# A nanobody against a DUF4183 domain

The target is a DUF4183 domain-containing protein from Bacillales, and the sequence may cover just one domain of it. The binder is a nanobody (VHH). Every structure and outcome here is computed, and nothing is measured experimentally.

Target sequence: MENMFSSKKASFIPQPFLSLPKAQCGPKRLFIHPQQVDALTFYTLSDGQKRVYASIDALHGHGTNIILNPDEVSYMNLFINGILQSKQSYDVINGQLVIHTEDVPIKGTPIILQMLSIR

Starting nanobody: QVQLVESGGGLVQTGDSLRLSCAASGRTDYILNMGWFRQAPGKERELVAAIQVASGDTYYADFAKGRFTISRDNAKNMLYLRMSSLKPEDTAVYYCAAEGVPPRSRGGKTEDYWGQGTQVTVSS

A model of the two together, with the target as the first chain:
């Protein structure tokens, strides 16, 4: 069912055109190179209350201020207080990190989203 | 579950200002977006303005730009629409709406929540 904020006029609703494929797999098989991993890491701190985080919540001077969507990366890891979280304990939707843990992390707890691209 | 209750509608004259309010309750910690829609008699419901809760980013329909302001008080879970320079064409039922992630979501599915609507009538 269509989302009510999916109108063509709401700029922060997902734009399907951002996912146009650019990948090519041609003759690169002739030159074997080590795989590269590009990592972006979003750092923030829990305020003890909210579960939804956006780029504005980035901890200044640490990592990136960008939250990429799952279709833009190879995989993601979420760490809360240094502890790796299961994939079922969070979602990333339209540049927003949503924490599904039973309790909201205690105020000041580090929240780290690692976004990895393997090329 | 999110419940939305609008208030602040009424009868005003052309050129007046009016502020609509929307109180959100329930699982508001999972709300991604909130907004105002309106539906005039014989017309389809249309987006007026929206705000992304986490970032504060806003969007306005062309007819609303420069006249309407959406804002949110995060601590009180209140959404506002301040309408100025009102015209008879703004006469409609105004609805508060929210997009949220349901509890125990799998794969980022969202659900839509709607208020009951509040009537705004702008007389000549």
């Amino acid at each position: 069912m269509e989302n009510m904020f999916s109108s063509k006029k709401a700029s922060f609703i997902p734009q399907p055109f951002l996912s146009l494929p650019k990948a090519q797999c041609g003759p690169k098989r002739l030159f074997i190179h080590p795989q590269q991993v590009d990592a972006l890491t979003f750092y923030t701190l829990s305020d003890g209350q909210k579960r939804v985080y956006a780029s504005i919540d980035a901890l200044h001077g640490h990592g990136t201020n960008i939250i990429l969507n799952p279709d833009e990366v190879s995989y993601m890891n979420l760490f809360i207080n240094g502890i790796l979280q299961s994939k079922q304990s969070y979602d990333v939707i339209n540049g927003q990190l949503v924490i599904h843990t039973e309790d909201v992390p205690i105020k000041g707890t580090p929240i780290i989203l690692q976004m990895l691209s393997i090329r | 579950q999110v419940q939305l209750v609008e208030s602040g509608g009424g009868l005003v004259q052309t050129g007046d200002s009016l502020r609509l309010s929307c109180a959100a309750s329930g699982r508001t910690d999972y709300i991604l977006n909130m907004g105002w829609f309106r539906q005039a008699p014989g017309k389809e419901r249309e987006l007026v303005a929206a705000i992304q809760v986490a970032s504060g980013d806003t969007y306005y329909a062309d007819f609303a730009k420069g006249r309407f302001t959406i804002s949110r008080d995060n601590a009180k879970n209140m959404l506002y629409l301040r309408m100025s320079s009102l015209k008879p064409e703004d006469t409609a039922v105004y609805y508060c709406a929210a997009e949220g992630v349901p509890p125990r979501s799998r794969g980022g599915k969202t659900e839509d929540y709607w208020g009951q609507g509040t009537q705004v009538t702008v007389s000549s």

Numbering runs sequentially along each chain and follows no antibody scheme. The target's site includes a loop from Arg51 to Ala54, helical Ile56, and a strand-and-loop stretch from Asp91 to His100. The starting binder meets it with all three CDRs and also touches the target's N-terminal segment. Each variant carries a few binder swaps and is compared with the running best, initially the starting design.

## CDR2, CDR3 and the edges of the site

Variant p.Ile51Tyr/p.Ser55Pro ranks lower and is set aside. In CDR2, Ile51 only grazes target Phe12, and tyrosine finds no lasting partner. Pro55 settles against target Ala54 and Ile56, which serine hardly reaches, while binder Gln52 and the backbone of binder Ala54 gain hydrogen bonds to target Gln96. These gains do not explain the decline. Proline's backbone restraint or tyrosine's bulk may carry a cost within the loop.

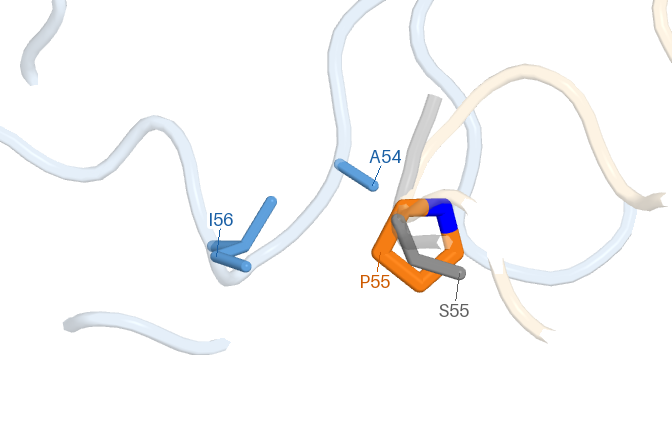
Binder p.Ser55Pro beside target Ala54 and Ile56, with the old side chain gray, the new one orange and target residues blue. These views use one predicted model apiece and draw its polar contacts as dashes; the text goes by what most predictions agree on, which may be fewer bonds.

With p.Ala50Lys/p.Glu99Asp/p.Gly108Asp, predicted binding is essentially unchanged, and the starting design stays. CDR2 position 50 gives up its packing on target Phe5 and Phe12. In CDR3, the shorter Asp99 loses glutamate's hydrogen bond to target Asn3 and its contact with Phe5, and position 108 goes from a backbone hydrogen bond with target Asp91 to a faint touch. Since the ranking holds, these contacts probably contribute little.

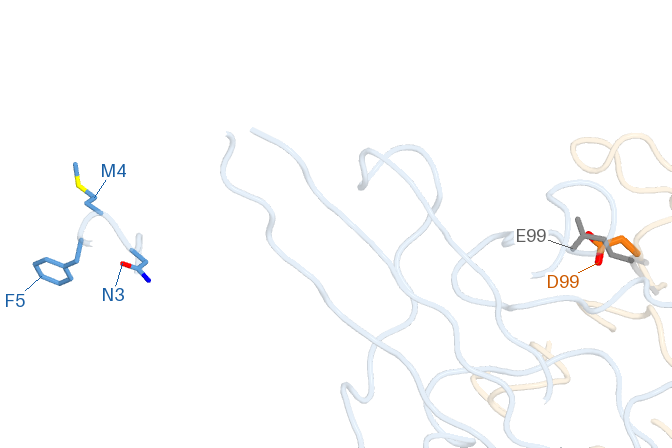
Binder p.Glu99Asp with target Asn3, Met4 and Phe5.

The pair p.Ser55Pro/p.Gly108Trp ranks far worse, and the model cannot place it reliably. Beforehand, binder Ser55 skims target Ala54 and Ile56, and the Gly108 backbone bonds to target Asp91. Pro55 permits a defined complex in the first variant, so suspicion falls on the bulky tryptophan, although the combination may matter.

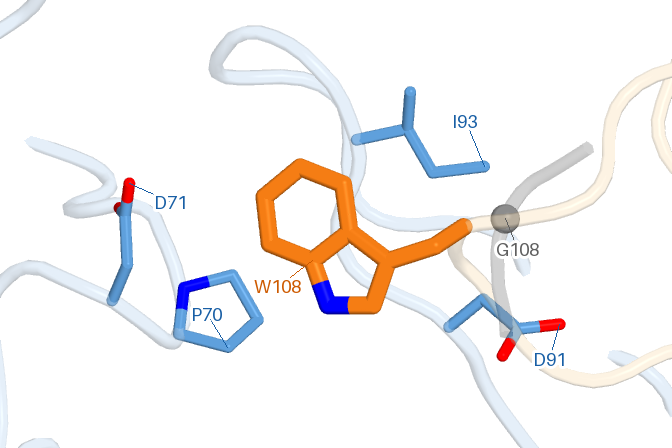
Binder p.Gly108Trp with target Pro70, Asp71, Asp91 and Ile93.

## The surface around target Val52 and Gln96

Predicted binding is much weaker for p.Leu32Arg/p.Ala97Ile, which has no dependable docking position. CDR1 Leu32 normally rests on target Val52, Ile93 and Gln96, a largely nonpolar patch where a charge would be costly to bury. Ala97, at the base of CDR3, lies against target Met4 and may lack room for a branched side chain. Either swap could be responsible.

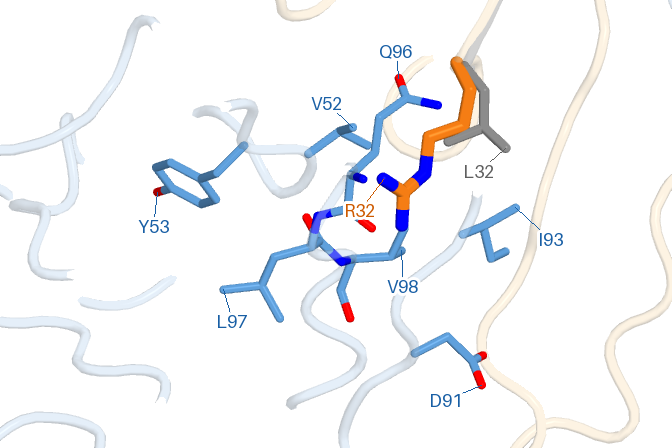
Binder p.Leu32Arg, laid onto the earlier pose, near target Val52, Ile93 and Gln96.

Next, p.Gly35Trp/p.Ala54Leu/p.Ala98Arg ranks far lower, with its placement unresolved. In the running best, binder Ala54 fits against target Val52, Tyr53 and Ala54. Binder Gly35 brushes target Phe5, and Ala98 brushes target Met4 and Phe5. All three swaps enlarge small residues, so crowding at the interface or inside the nanobody is plausible.

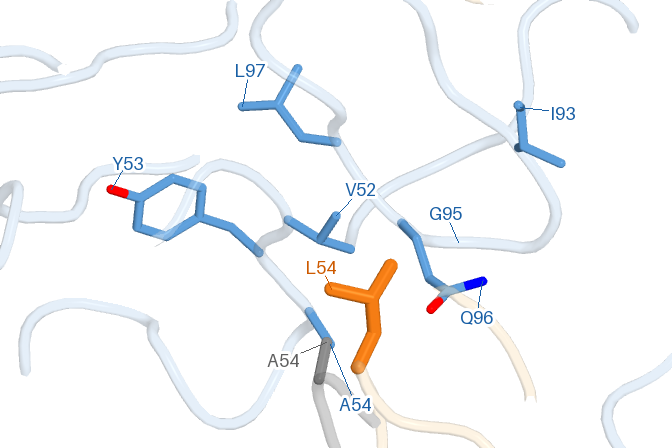
Binder p.Ala54Leu, laid onto the earlier pose, near target Val52, Tyr53, Ala54 and Gln96.

Variant p.Asp29Ser/p.Gln52Met/p.Arg106Ser ranks better and becomes the running best. CDR1 Ser29 still leans on target Arg51, without aspartate's salt bridge. CDR2 Met52 keeps glutamine's packing on target Gln96 and lets go of Phe12. In CDR3, Arg106 has no stable partner, whereas Ser106 makes a backbone hydrogen bond to target Asp91. Neighboring binder Ser105 also gains a hydrogen bond to Asp91 and packs against target Gln88. A better-seated CDR3 may explain the gain, though no swap is tested alone.

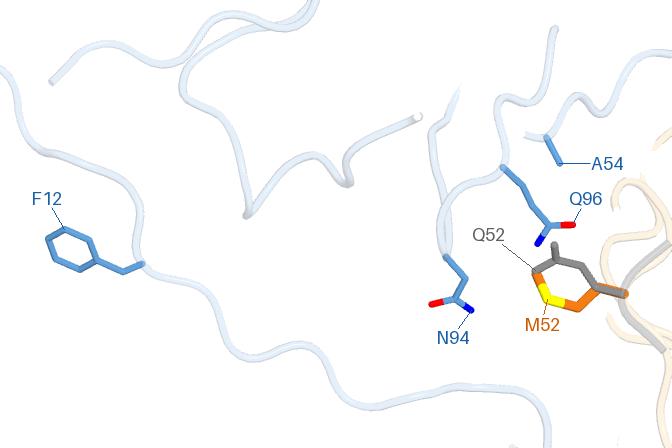
Binder p.Gln52Met with target Phe12, Ala54, Asn94 and Gln96.

## CDR3 along target Asp91 and His100

For p.Ser105Tyr/p.Thr110His, predicted binding is far weaker and no trustworthy complex emerges. Before the swaps, binder Ser105 touches target Gln88 and hydrogen-bonds to Asp91 and the Tyr90 backbone. Binder Thr110 bonds to target Asn3 and rests on Ile93. Replacing both small hydroxyl side chains with rings may keep CDR3 from lying close to the target.

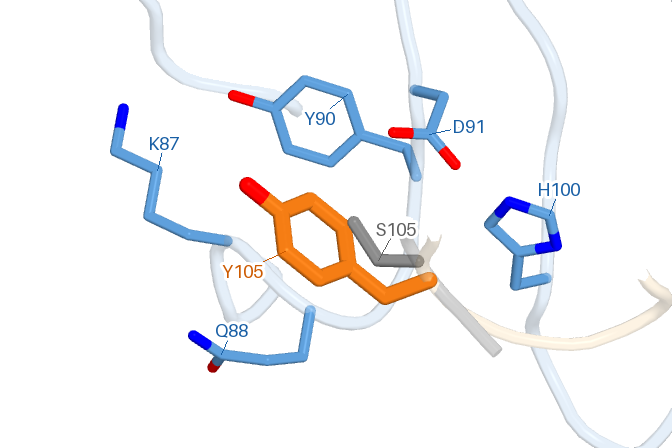
Binder p.Ser105Tyr with target Lys87, Gln88, Tyr90, Asp91 and His100.

The combination p.Ser29Leu/p.Ser105Asn/p.Asp112Thr ranks much lower and sits differently on the target. Asn105 preserves serine's contacts and adds a hydrogen bond to the target Lys87 backbone, while the binder Arg104 backbone bonds to target His100. However, Leu29 loses target Arg51, and Thr112 loses aspartate's faint touch on target Asn3 and Met4. Binder Phe37 and Trp114 leave target Met4, and Glu99 leaves target Phe5. The extra hydrogen bonds apparently cannot offset the costs of the shift.

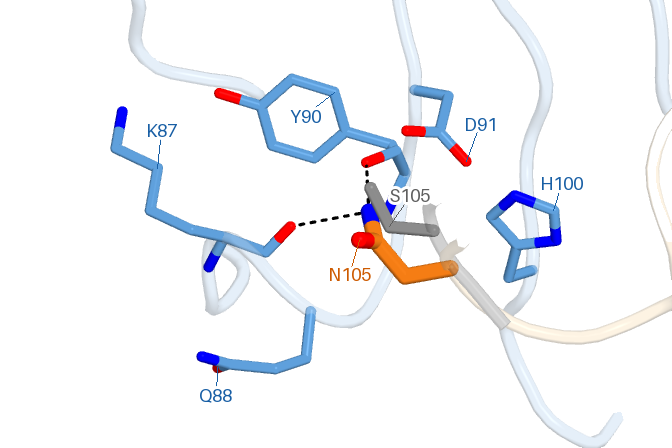
Binder p.Ser105Asn with target Lys87, Gln88, Tyr90, Asp91 and His100.

Predicted binding is stronger with p.Val101Asn/p.Asp112Asn, and both swaps are carried into the running best. Binder Val101 offers only packing, against target Val98 and His100. Asn101 hydrogen-bonds to target Asp91 and His100, adds a backbone bond to His100, and packs on Asp91, Ile93 and Val98. Its amide can both donate and accept hydrogen bonds, which suits this mix of partners. Binder Pro103 also comes to rest on target His100.

Asn112 has no lasting contact where aspartate grazes target Asn3 and Met4. Binder Asn33 and Ala50 release target Phe5, and Phe37 releases Met4, again suggesting that the N-terminal segment is secondary. Asn101 is the likelier source of the gain, although removing the charge at 112 may contribute.

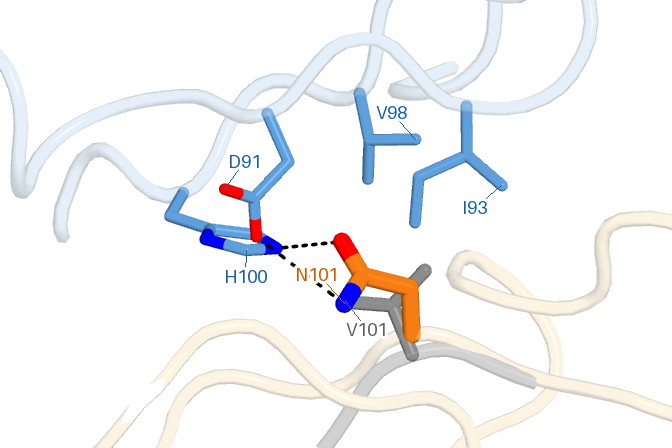
Binder p.Val101Asn with target Asp91, Ile93, Val98 and His100.

## The target loop from Arg51 to Ala54

Variant p.Tyr30Ser/p.Ala54Ser/p.Arg104Tyr ranks far worse and cannot be docked with confidence. In the running best, CDR1 Tyr30 hydrogen-bonds to target Arg51 and packs on both Arg51 and His100, linking the two sides of the site. Serine keeps a hydroxyl but lacks that reach. Binder Ser54 adds polarity where alanine meets target Val52, Tyr53 and Ala54. Binder Arg104 has no steady contact to lose, though its swap could alter CDR3.

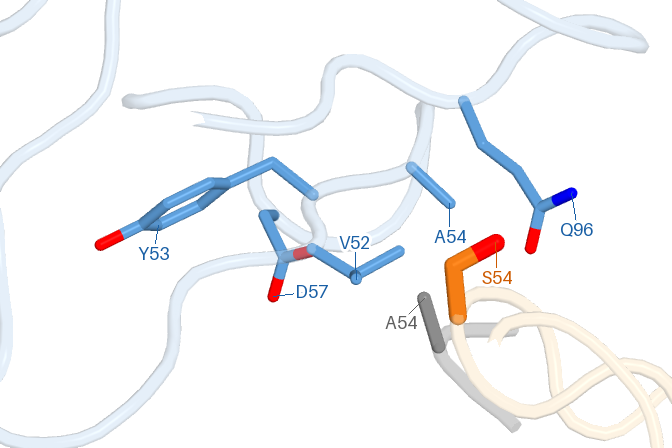
Binder p.Ala54Ser, laid onto the earlier pose, near target Val52, Tyr53 and Ala54.

With p.Tyr30Met/p.Ser55Tyr, predicted binding is much weaker and the binder's position is uncertain. Methionine lacks the ring and hydroxyl that Tyr30 presents to target Arg51 and His100. Binder Tyr55 puts a large ring where serine just reaches target Ala54 and Ile56. Lost anchoring, added crowding or both could account for the result.

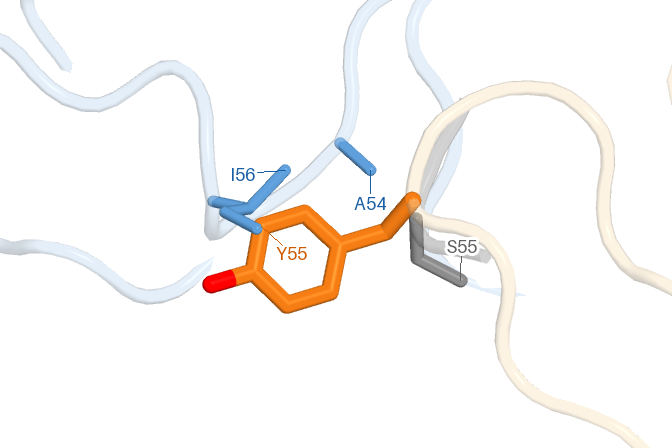
Binder p.Ser55Tyr, laid onto the earlier pose, beside target Ala54 and Ile56.

The swaps p.Tyr30Glu/p.Ala54Pro rank far lower, without a credible binding arrangement. Glutamate could in principle pair with target Arg51, but it lacks tyrosine's flat surface for packing there and on His100. Proline at binder position 54 removes a backbone NH and may bend CDR2 away from the target loop that alanine touches.

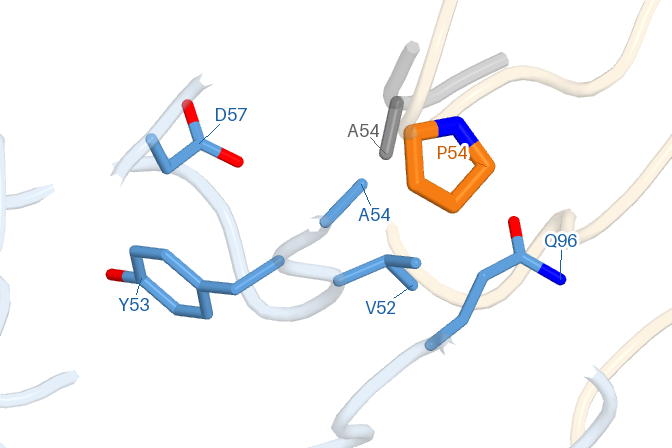
Binder p.Ala54Pro, laid onto the earlier pose, near target Val52, Tyr53 and Ala54.

Variant p.Ala54Val/p.Asn101Val/p.Pro102Gly ranks worse, and the binder shifts. Its Val54 keeps target Val52 and Ala54 but loses Tyr53. Val101 only packs on target His100, giving up asparagine's hydrogen bonds, and Gly102 grazes His100 as proline does. Binder Pro103 trades packing on His100 for a backbone hydrogen bond, while Ser105 engages target Gln88 and the Tyr90 backbone. The missing Asn101 network is a reasonable explanation, though glycine may also loosen CDR3.

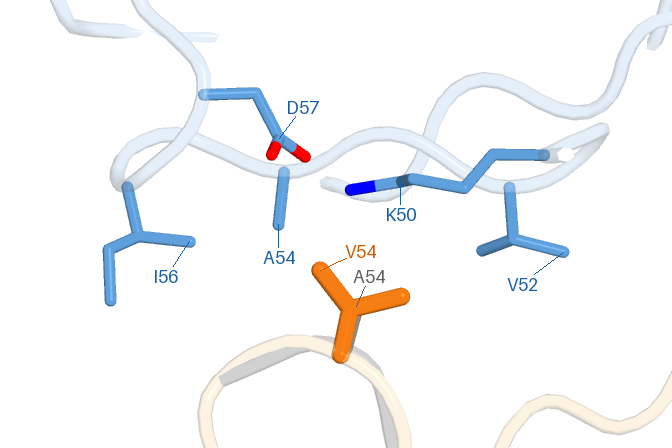
Binder p.Ala54Val, with the old binder laid onto the new pose, near target Val52, Ala54 and Ile56.

Predicted binding is far weaker for p.Ser29Glu/p.Ile31Trp/p.Met52Ser. Where binder Ser29 packs on target Arg51, glutamate merely skims Arg51 and Val52 and forms no salt bridge. CDR1 Trp31 reaches target Val52 no better than isoleucine. Binder Ser52 scarcely meets target Gln96, which methionine packs against, and binder Ala54 loses target Tyr53 and Ala54. Both loops appear to loosen their hold.

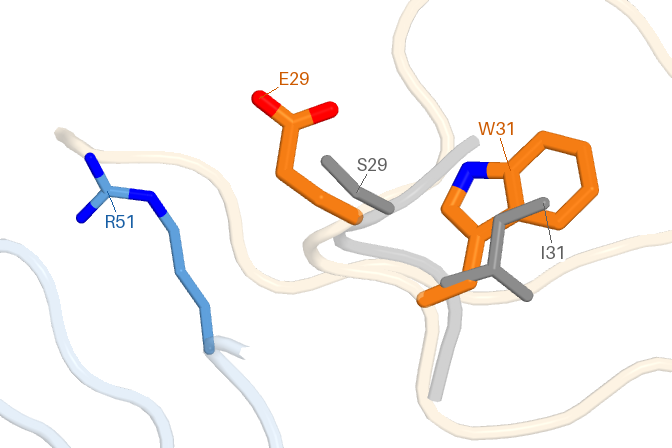
Binder p.Ser29Glu/p.Ile31Trp, with the old binder laid onto the new pose, beside target Arg51.

## Across the site to target Ile93 and Gln96

The set p.Met52Leu/p.Asn101Val/p.Gly108Arg ranks much worse and displaces the binder. Branched Leu52 loses methionine's contact with target Gln96. Val101 packs on target Val98 and His100 without asparagine's hydrogen bonds. Arg108 finds no partner, even though glycine there grazes the oppositely charged target Asp91. Binder Pro103 leaves target His100, while Arg104 packs on His100 and Gln88 and bonds to the Gln88 backbone. Both returns to Val101 thus accompany a shifted, lower-ranking complex, supporting a role for asparagine.

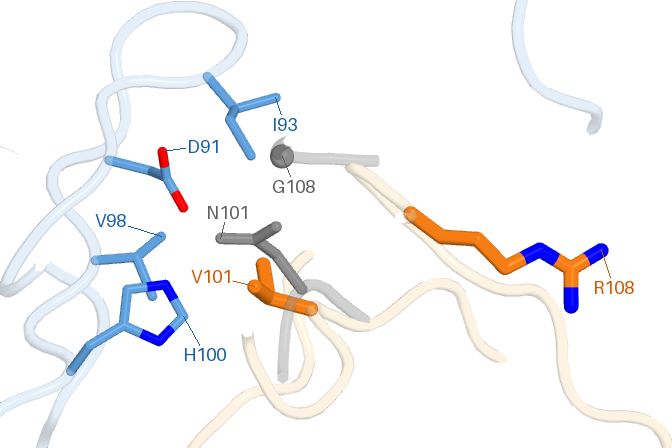
Binder p.Asn101Val/p.Gly108Arg, with the old binder laid onto the new pose, near target Asp91, Ile93, Val98 and His100.

For p.Tyr30Arg/p.Ala54Val, predicted binding is far weaker, with no reliable placement. Arginine brings a like charge to where binder Tyr30 bonds with target Arg51, and valine adds bulk against the target loop. Val54 allows a defined complex in an earlier variant, so losing Tyr30 may be the larger problem.

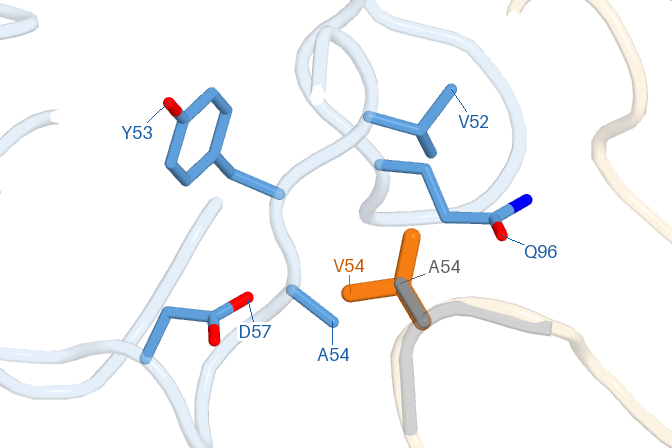
Binder p.Ala54Val, laid onto the earlier pose, near target Val52, Tyr53 and Ala54.

Variant p.Leu32Phe/p.Met52Asn/p.Arg104Tyr ranks far lower and yields no convincing complex. Phenylalanine is nonpolar, but may be too broad for Leu32's place against target Val52, Ile93 and Gln96. Binder Asn52 is shorter and more polar than the methionine resting on target Gln96. Tyr104 again replaces an arginine with no steady target contact, and the three effects cannot be separated.

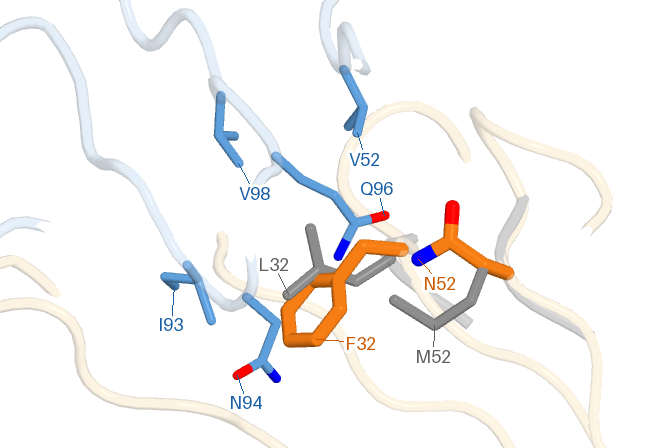
Binder p.Leu32Phe/p.Met52Asn, laid onto the earlier pose, near target Val52, Ile93, Asn94, Gln96 and Val98.

## The whole interface

The best design overall carries p.Asp29Ser/p.Gln52Met/p.Val101Asn/p.Arg106Ser/p.Asp112Asn. It ranks far higher than the start, and its predicted interface is moderately confident.

Final nanobody: QVQLVESGGGLVQTGDSLRLSCAASGRTSYILNMGWFRQAPGKERELVAAIMVASGDTYYADFAKGRFTISRDNAKNMLYLRMSSLKPEDTAVYYCAAEGNPPRSSGGKTENYWGQGTQVTVSS

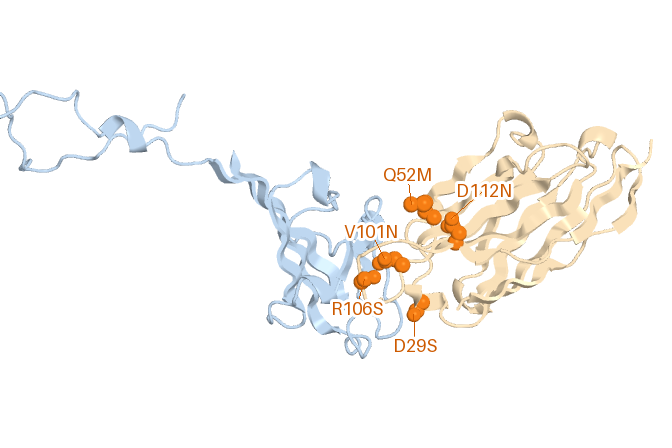
The final complex, with the target pale blue, the binder pale orange and side chains that differ from the start as orange spheres.

Because every variant combines swaps, preferences at single positions remain inferences. In CDR1, the predictions favor a small Ser29 beside target Arg51, an aromatic, hydrogen-bonding Tyr30 spanning target Arg51 and His100, and an aliphatic Leu32 on target Val52, Ile93 and Gln96. In CDR2, they favor a long, unbranched Met52 against target Gln96 and a small Ala54 against the target loop. In CDR3, they favor the compact amide of Asn101 between target Asp91 and His100, supported by Pro103 on His100 and Thr110 on target Ile93.

Contacts with the target's N-terminal segment appear less important, as does a salt bridge to target Arg51. The predictions argue against replacing binder Tyr30, Leu32 or Ala54, removing the hydrogen-bonding side chain at 101, and putting bulky residues at binder positions 55, 105, 108 or 110.